A nanobody on the sheet of an actinomycete polyketide cyclase family protein

The target, an actinomycete protein of the polyketide cyclase/dehydrase and lipid transport family: MPSVDVVDETFLAVPPEVVAAEFAAPASWARWWPDLSVAVDTDRGVQGIRWTVTGALVGSMEVWLEPVLDGTVLHYFLRADPSGPGGRPVPASPRRGAAEARRRQRAAKAVAFACKDRLEAGRAPGEPPPR

The starting nanobody: QVQLVESGGGLVQAGGSLRLSCAASGSLSDDRIQGWYRQAPGKQRELVATILSSGETHYADSVKGRFTISRDNAKNTVYLQMNSLKPEDTAVYYCRHKQFGIGSSSDYWGQGTQVTVSS

The site is a face of the target's beta sheet, where nonpolar V7, F11, W64, V68, V73 and F77 lie alongside H75, acidic D5, E9, E62 and E66, and basic R50 and R79. The nanobody meets it with all three CDR loops. Nothing here has been assayed: every structure and every effect on binding is a model's prediction. Residues are numbered sequentially along each chain, without an antibody scheme. Swaps are always in the binder, and each mutant is made from the current lead, the best design so far.

The first mutant is D31->H/H58->L. In CDR1, D31 lies against target V7, H75 and F77 and hydrogen bonds to H75, close to the like charge of target E9. In CDR2, H58 rests on target F11 and V68. The predicted effect is a probable wash, and the starting design remains the lead. H31 sheds the charge clash but also the contact with H75, which may be an even trade, while L58 keeps both nonpolar partners.

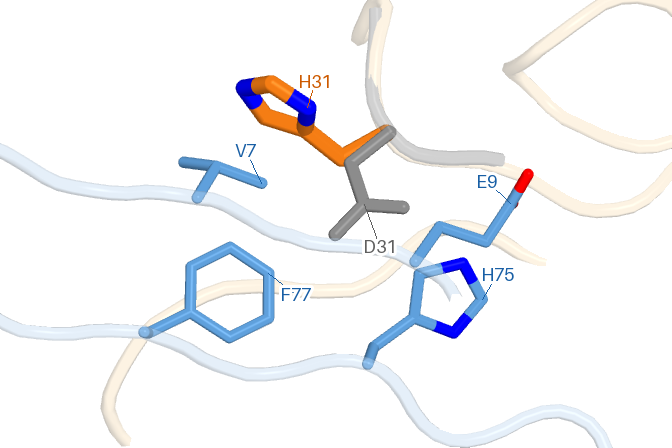
D31->H beside target V7, E9, H75 and F77, with the old side chain gray, the new one orange and target residues blue. These views use one predicted model apiece and draw its polar contacts as dashes; some don't hold up in repeat predictions, and the text doesn't count them.

In R32->Y/S105->A, the outgoing R32 only grazes target E9, and S105 in CDR3 leans on target W64. The pair leaves the binder's predicted hold tighter, and this mutant becomes the lead. Y32 and A105 touch the same partners as before. A methyl may suit the indole face better than a hydroxyl does, but the contacts do not explain the gain or say which swap earns it.

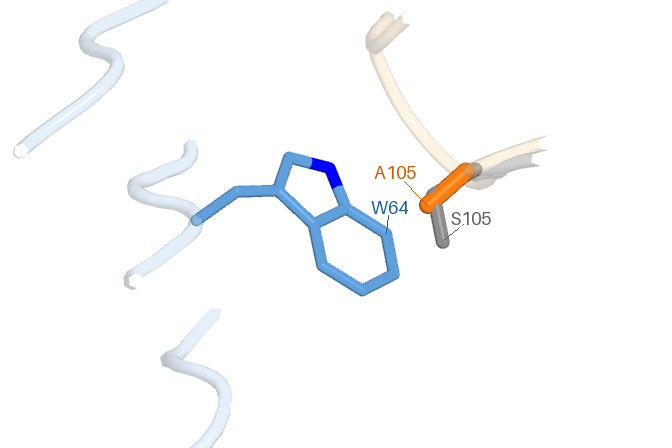
S105->A next to target W64.

H58->I/G101->E/A105->P alters the contact with target F11 and V68, a CDR3 glycine whose backbone hydrogen bonds to target W64, and the alanine resting on that same tryptophan. In the model, the combination seems highly unfavorable to binding. I58 and P105 retain their partners, but E101 merely brushes target W64 and F77, and the backbone bond is gone. Proline's rigid ring may distort the loop, though no swap is isolated.

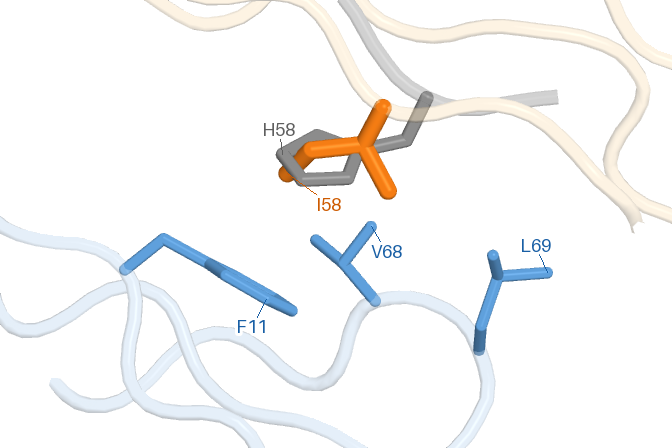
H58->I with target F11, V68 and L69.

Y59->S/F100->G removes a light touch on target L69 and a phenyl ring nestled among target W64, E66, H75 and F77. The predicted interaction loses much of its strength against the lead. The model finds no convincing placement for the binder. Loss of the central ring is the likelier cause, since glycine leaves nothing to fill that space.

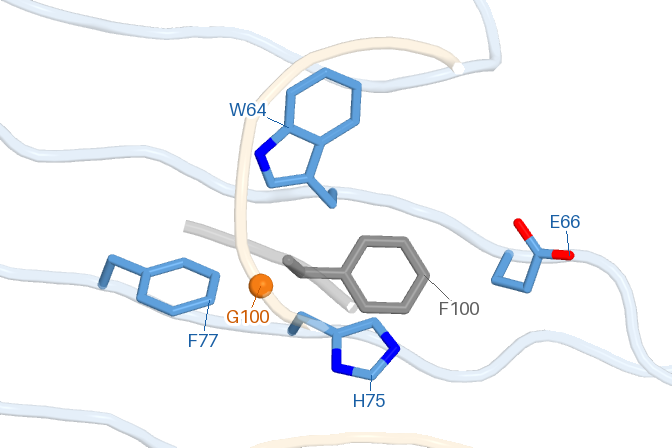
F100->G, overlaid on the lead's pose, with target W64, E66, H75 and F77.

G101->A/I102->Y/S104->I reworks the middle of CDR3, where G101 bonds to target W64, S104 skims it, and I102 lies on target S60, F77 and R79. It would seem that these swaps leave predicted affinity far lower. Y102 reaches target R50 and E62 and hydrogen bonds to S60, but leaves F77. A101 lacks the backbone bond, and I104 makes only glancing contacts. The added polar contacts apparently cannot replace the loop's original fit.

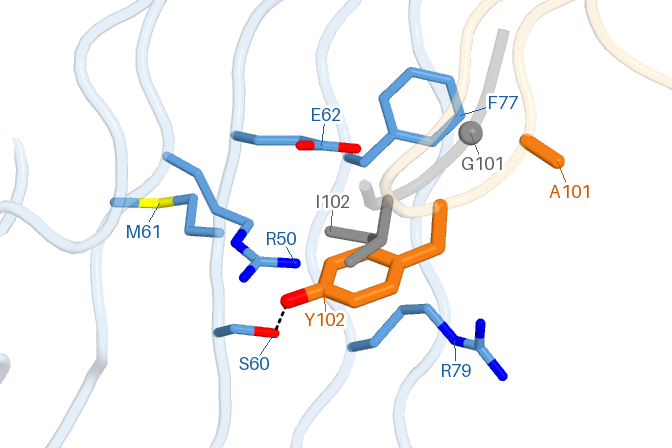
I102->Y and G101->A among target R50, S60, M61, E62, F77 and R79.

F100->Y adds a hydroxyl to the ring lying among target W64, E66, H75 and F77. The model calls it a probable wash, and the lead keeps phenylalanine. Y100 preserves the packing and adds a hydrogen bond to target E66. Such a bond must pay for stripping water from both partners, which may be why it brings no clear gain.

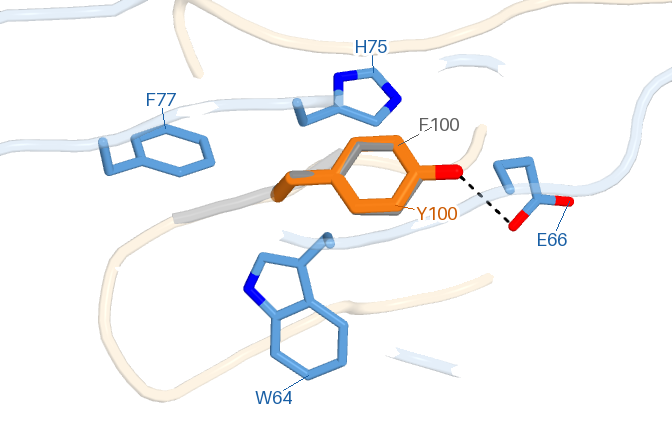
F100->Y with target W64, E66, H75 and F77.

H58->W/G103->E/S104->M replaces the histidine on target F11 and V68, a glycine whose backbone bonds to target E62, and the serine at the edge of target W64. The predicted hold is far looser than the lead's, and no reliable pose emerges. All three side chains grow, and E103 would bring an acid toward target E62, so crowding and repulsion are both plausible.

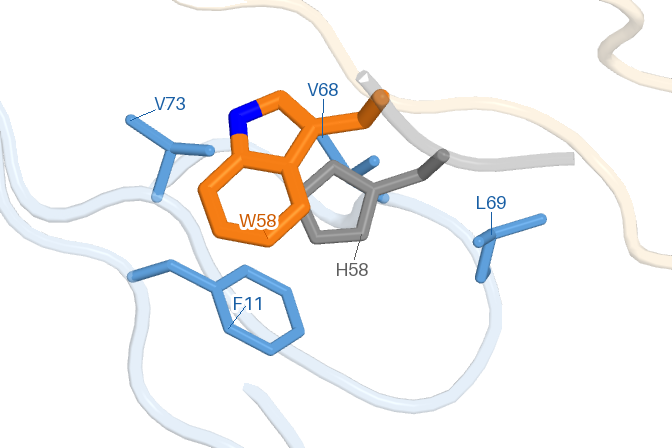
H58->W with target F11, V68, L69 and V73.

Before I33->R/Y59->R, I33 in CDR1 sits on target E66, V73 and H75, and Y59 hardly reaches target L69. The swaps seem inconsequential for predicted binding and are not kept. R33 forms a salt bridge with target E66 and touches V68 in place of V73 and H75, while R59 stays peripheral. However, binder R96 loses its own bridge to E66, and binder K98 and H58 lose some packing. The new arginine appears to take over an acid that was already paired.

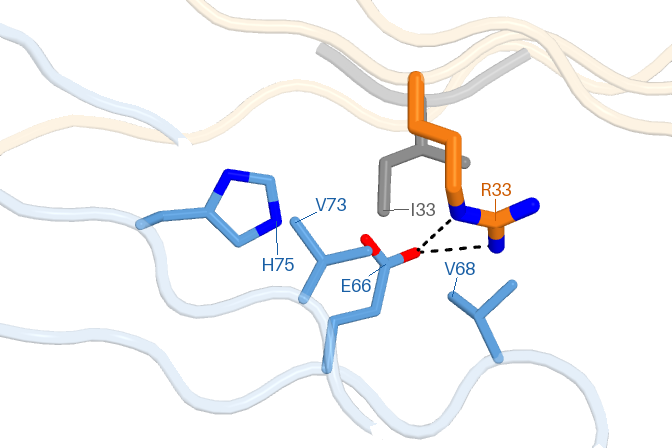
I33->R with target E66, V68, V73 and H75.

S54->R/G101->E/S104->P changes two residues whose backbones bond to target E9 and W64, respectively, and the serine grazing W64. This mutant's computed interaction loses a great deal of strength. Yet both backbone bonds survive, R54 lies against target E9, and binder G103 gains a bond to target R44. The contacts do not account for the fall, though strain from proline is a candidate.

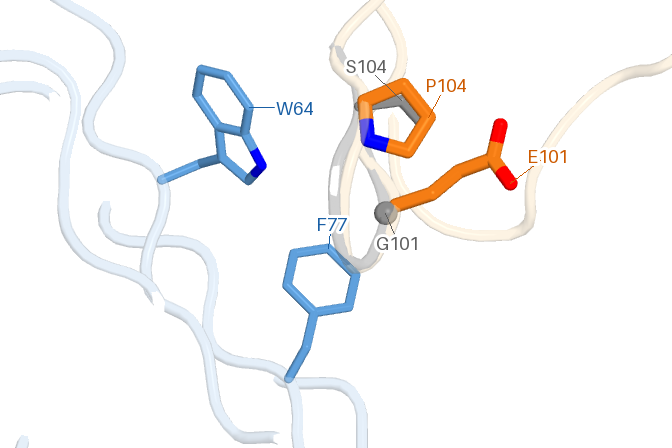
G101->E and S104->P near target W64 and F77.

D30->R reverses the charge of a CDR1 residue with no lasting target contact. It would seem to leave predicted affinity higher, and the mutant takes over as lead. R30 forms a salt bridge with target D5. The likely benefit is that it recruits an acid the binder has not been using, without disturbing existing pairs.

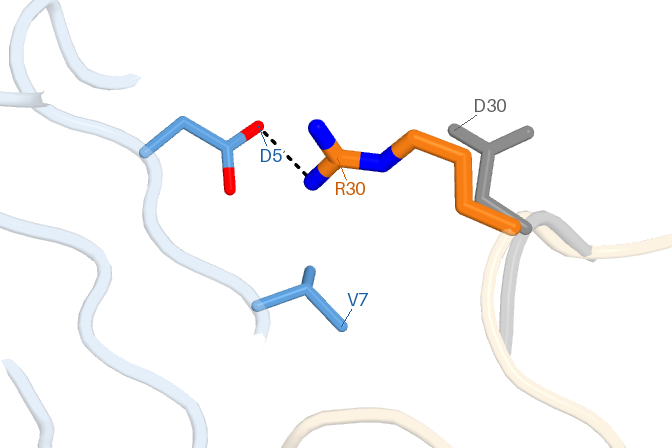
D30->R with target D5 and V7.

G101->E now comes alone, at the glycine bonded through its backbone to target W64. The prediction is a probable wash, so the lead stands. E101 keeps that bond, and binder R30 now lies near the like charge of target R79. Since glutamate is tolerated here, the earlier losses in mutants carrying it probably owe more to the accompanying swaps.

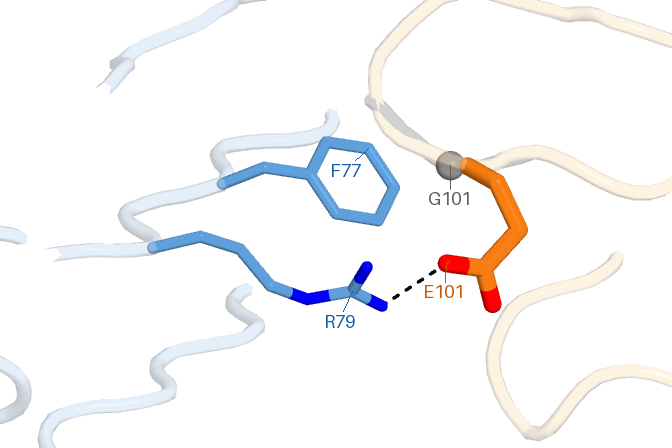
G101->E with target F77 and R79.

H58->F puts a purely nonpolar ring where histidine meets target F11 and V68. It leaves the modelled hold about as it was, and H58 stays. F58 covers the same two residues. Together with the leucine result, this suggests that the patch accepts several medium-sized side chains without rewarding extra hydrophobicity.

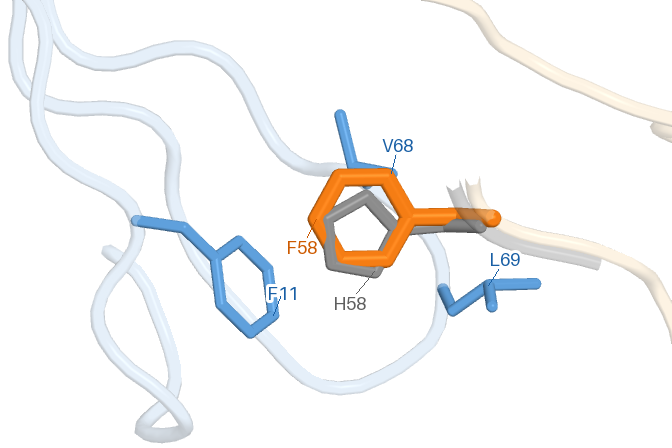
H58->F with target F11, V68 and L69.

D31->L/Y59->R/G103->Q exchanges the aspartate on target V7, H75 and F77, the tyrosine near target L69, and the glycine bonded to target E62. The set seems strongly unfavorable to predicted binding. L31 keeps its packing partners and R59 remains marginal. Q103 retains the backbone bond and presses on target R50, while binder I102 slips off target S60. That shift hints that a side chain at 103 displaces the loop.

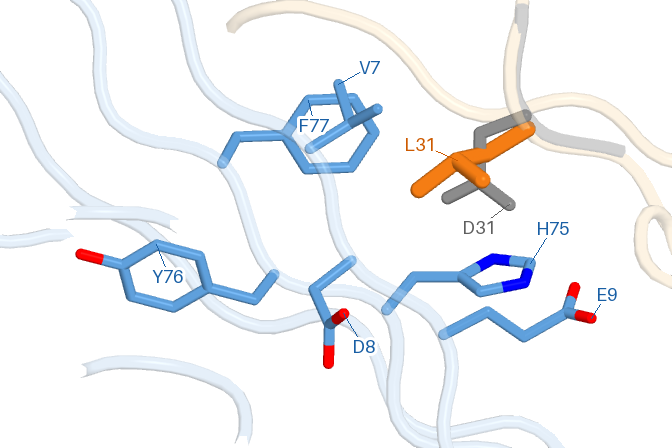
D31->L with target V7, D8, E9, H75, Y76 and F77.

D31->G/G101->R/G103->F removes the side chain lying on target V7, H75 and F77 and enlarges both glycines that bond to target W64 and E62. The predicted interaction is much weaker than the lead's. G31 scarcely touches the sheet, both CDR3 backbone bonds vanish, and F103 meets target R50. Binder S54, H58 and F100 lose contacts too, suggesting that a gap in one loop and bulk in another unsettle the whole pose.

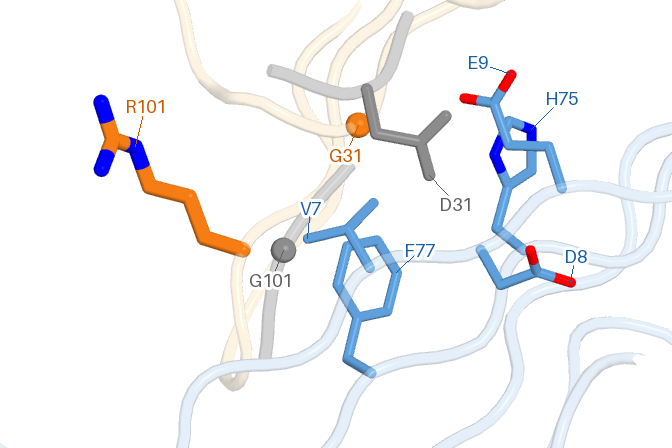
D31->G and G101->R with target V7, D8, E9, H75 and F77.

L28->I/D31->L/G101->E combines a position that has no steady target contact with the aspartate beside target E9 and the glycine bonded to target W64. It would seem that the three leave predicted affinity higher, and all pass into the lead. I28 still makes no steady contact. L31 covers target V7, H75 and F77, giving up the hydrogen bond but escaping the repulsion from E9. E101 keeps its backbone bond and now forms a salt bridge with target R79. Both changes make chemical sense, but E101 alone had no clear effect, and the credit cannot be divided. The result also deepens suspicion of Q103 in the earlier L31 mutant.

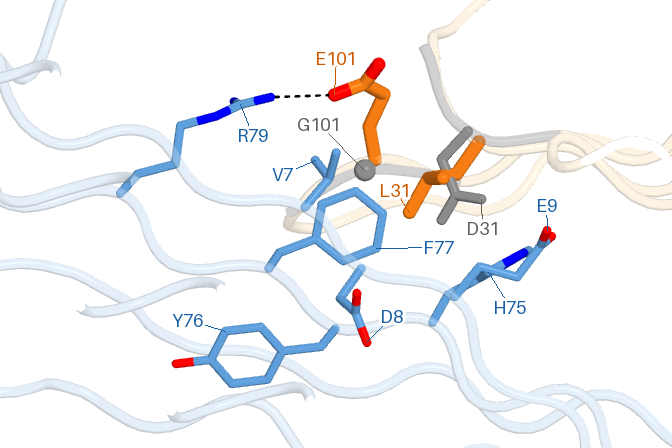
D31->L and G101->E with target V7, D8, E9, H75, Y76, F77 and R79.

L52->H changes the CDR2 leucine that rests on target E9 and V73. The model indicates a probable impairment, and a large one, with no trustworthy pose. This single swap suggests that a flat, polar ring cannot stand in for leucine against the valine, just beside the binder serines that grip target E9.

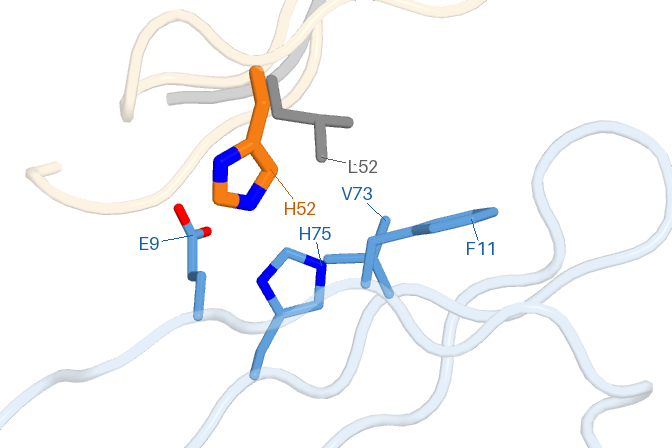
L52->H with target E9, F11, V73 and H75.

R30->S/F100->K replaces the arginine that bridges to target D5 and lies on V7, along with the ring among target W64, E66, H75 and F77. The predicted hold becomes far looser. S30 loses the bridge and only brushes V7. K100 stays against the three target rings and pairs with E66, but binder R96 loses its bridge to that acid. Overall a charge pair is forfeited, and lysine probably fills the aromatic niche poorly.

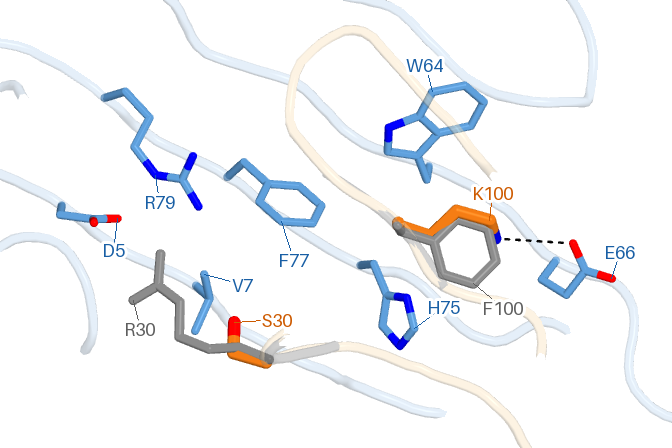
F100->K and R30->S with target D5, V7, W64, E66, H75, F77 and R79.

L52->K/S53->R alters the leucine on target E9 and V73 and a serine that hydrogen bonds to E9 through both backbone and side chain. The pair seems very unfavorable to predicted binding, and the model cannot settle on a pose. Positive charges look complementary to E9, but these long side chains probably disrupt a close fit that depends on shape and short hydrogen bonds.

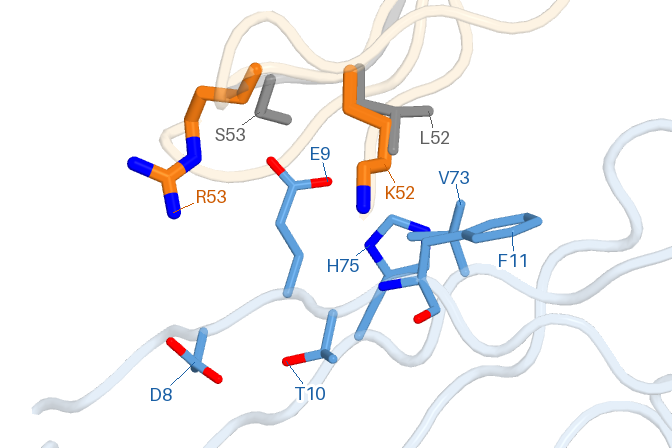
L52->K and S53->R with target D8, E9, T10, F11, V73 and H75.

The best design carries L28->I/D30->R/D31->L/R32->Y/G101->E/S105->A. It has a confidently modelled interface and is predicted to bind far better than the start.

Its sequence: QVQLVESGGGLVQAGGSLRLSCAASGSISRLYIQGWYRQAPGKQRELVATILSSGETHYADSVKGRFTISRDNAKNTVYLQMNSLKPEDTAVYYCRHKQFEIGSASDYWGQGTQVTVSS

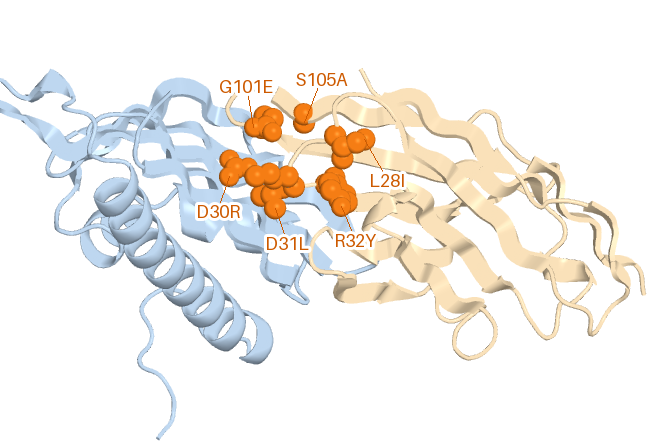
The final complex, with the target pale blue, the binder pale orange and the side chains that differ from the start as orange spheres.

The predictions favor a binder with close nonpolar packing on the sheet: phenylalanine or tyrosine at 100 among target W64, H75 and F77, and leucine at 52 on target V73. The best design adds L31 and I102 on target F77 and A105 on target W64, although these are never tested singly. Position 58 accepts histidine, phenylalanine or, apparently, leucine over target F11 and V68.

Around that packing, the predictions favor arginine at 30 for target D5. The best design also keeps S53 and S54 for target E9, R96 and K98 for target E66, and backbone bonds from 101 and 103 to target W64 and E62. Position 101 can carry a glutamate toward target R79, whereas 103 is safest as glycine. Polar residues at 52, loss of the ring at 100, and proline or added bulk from 102 to 105 are best avoided, though most of that evidence comes from combined swaps. Another positive charge aimed at the already paired target E66 offers no predicted gain.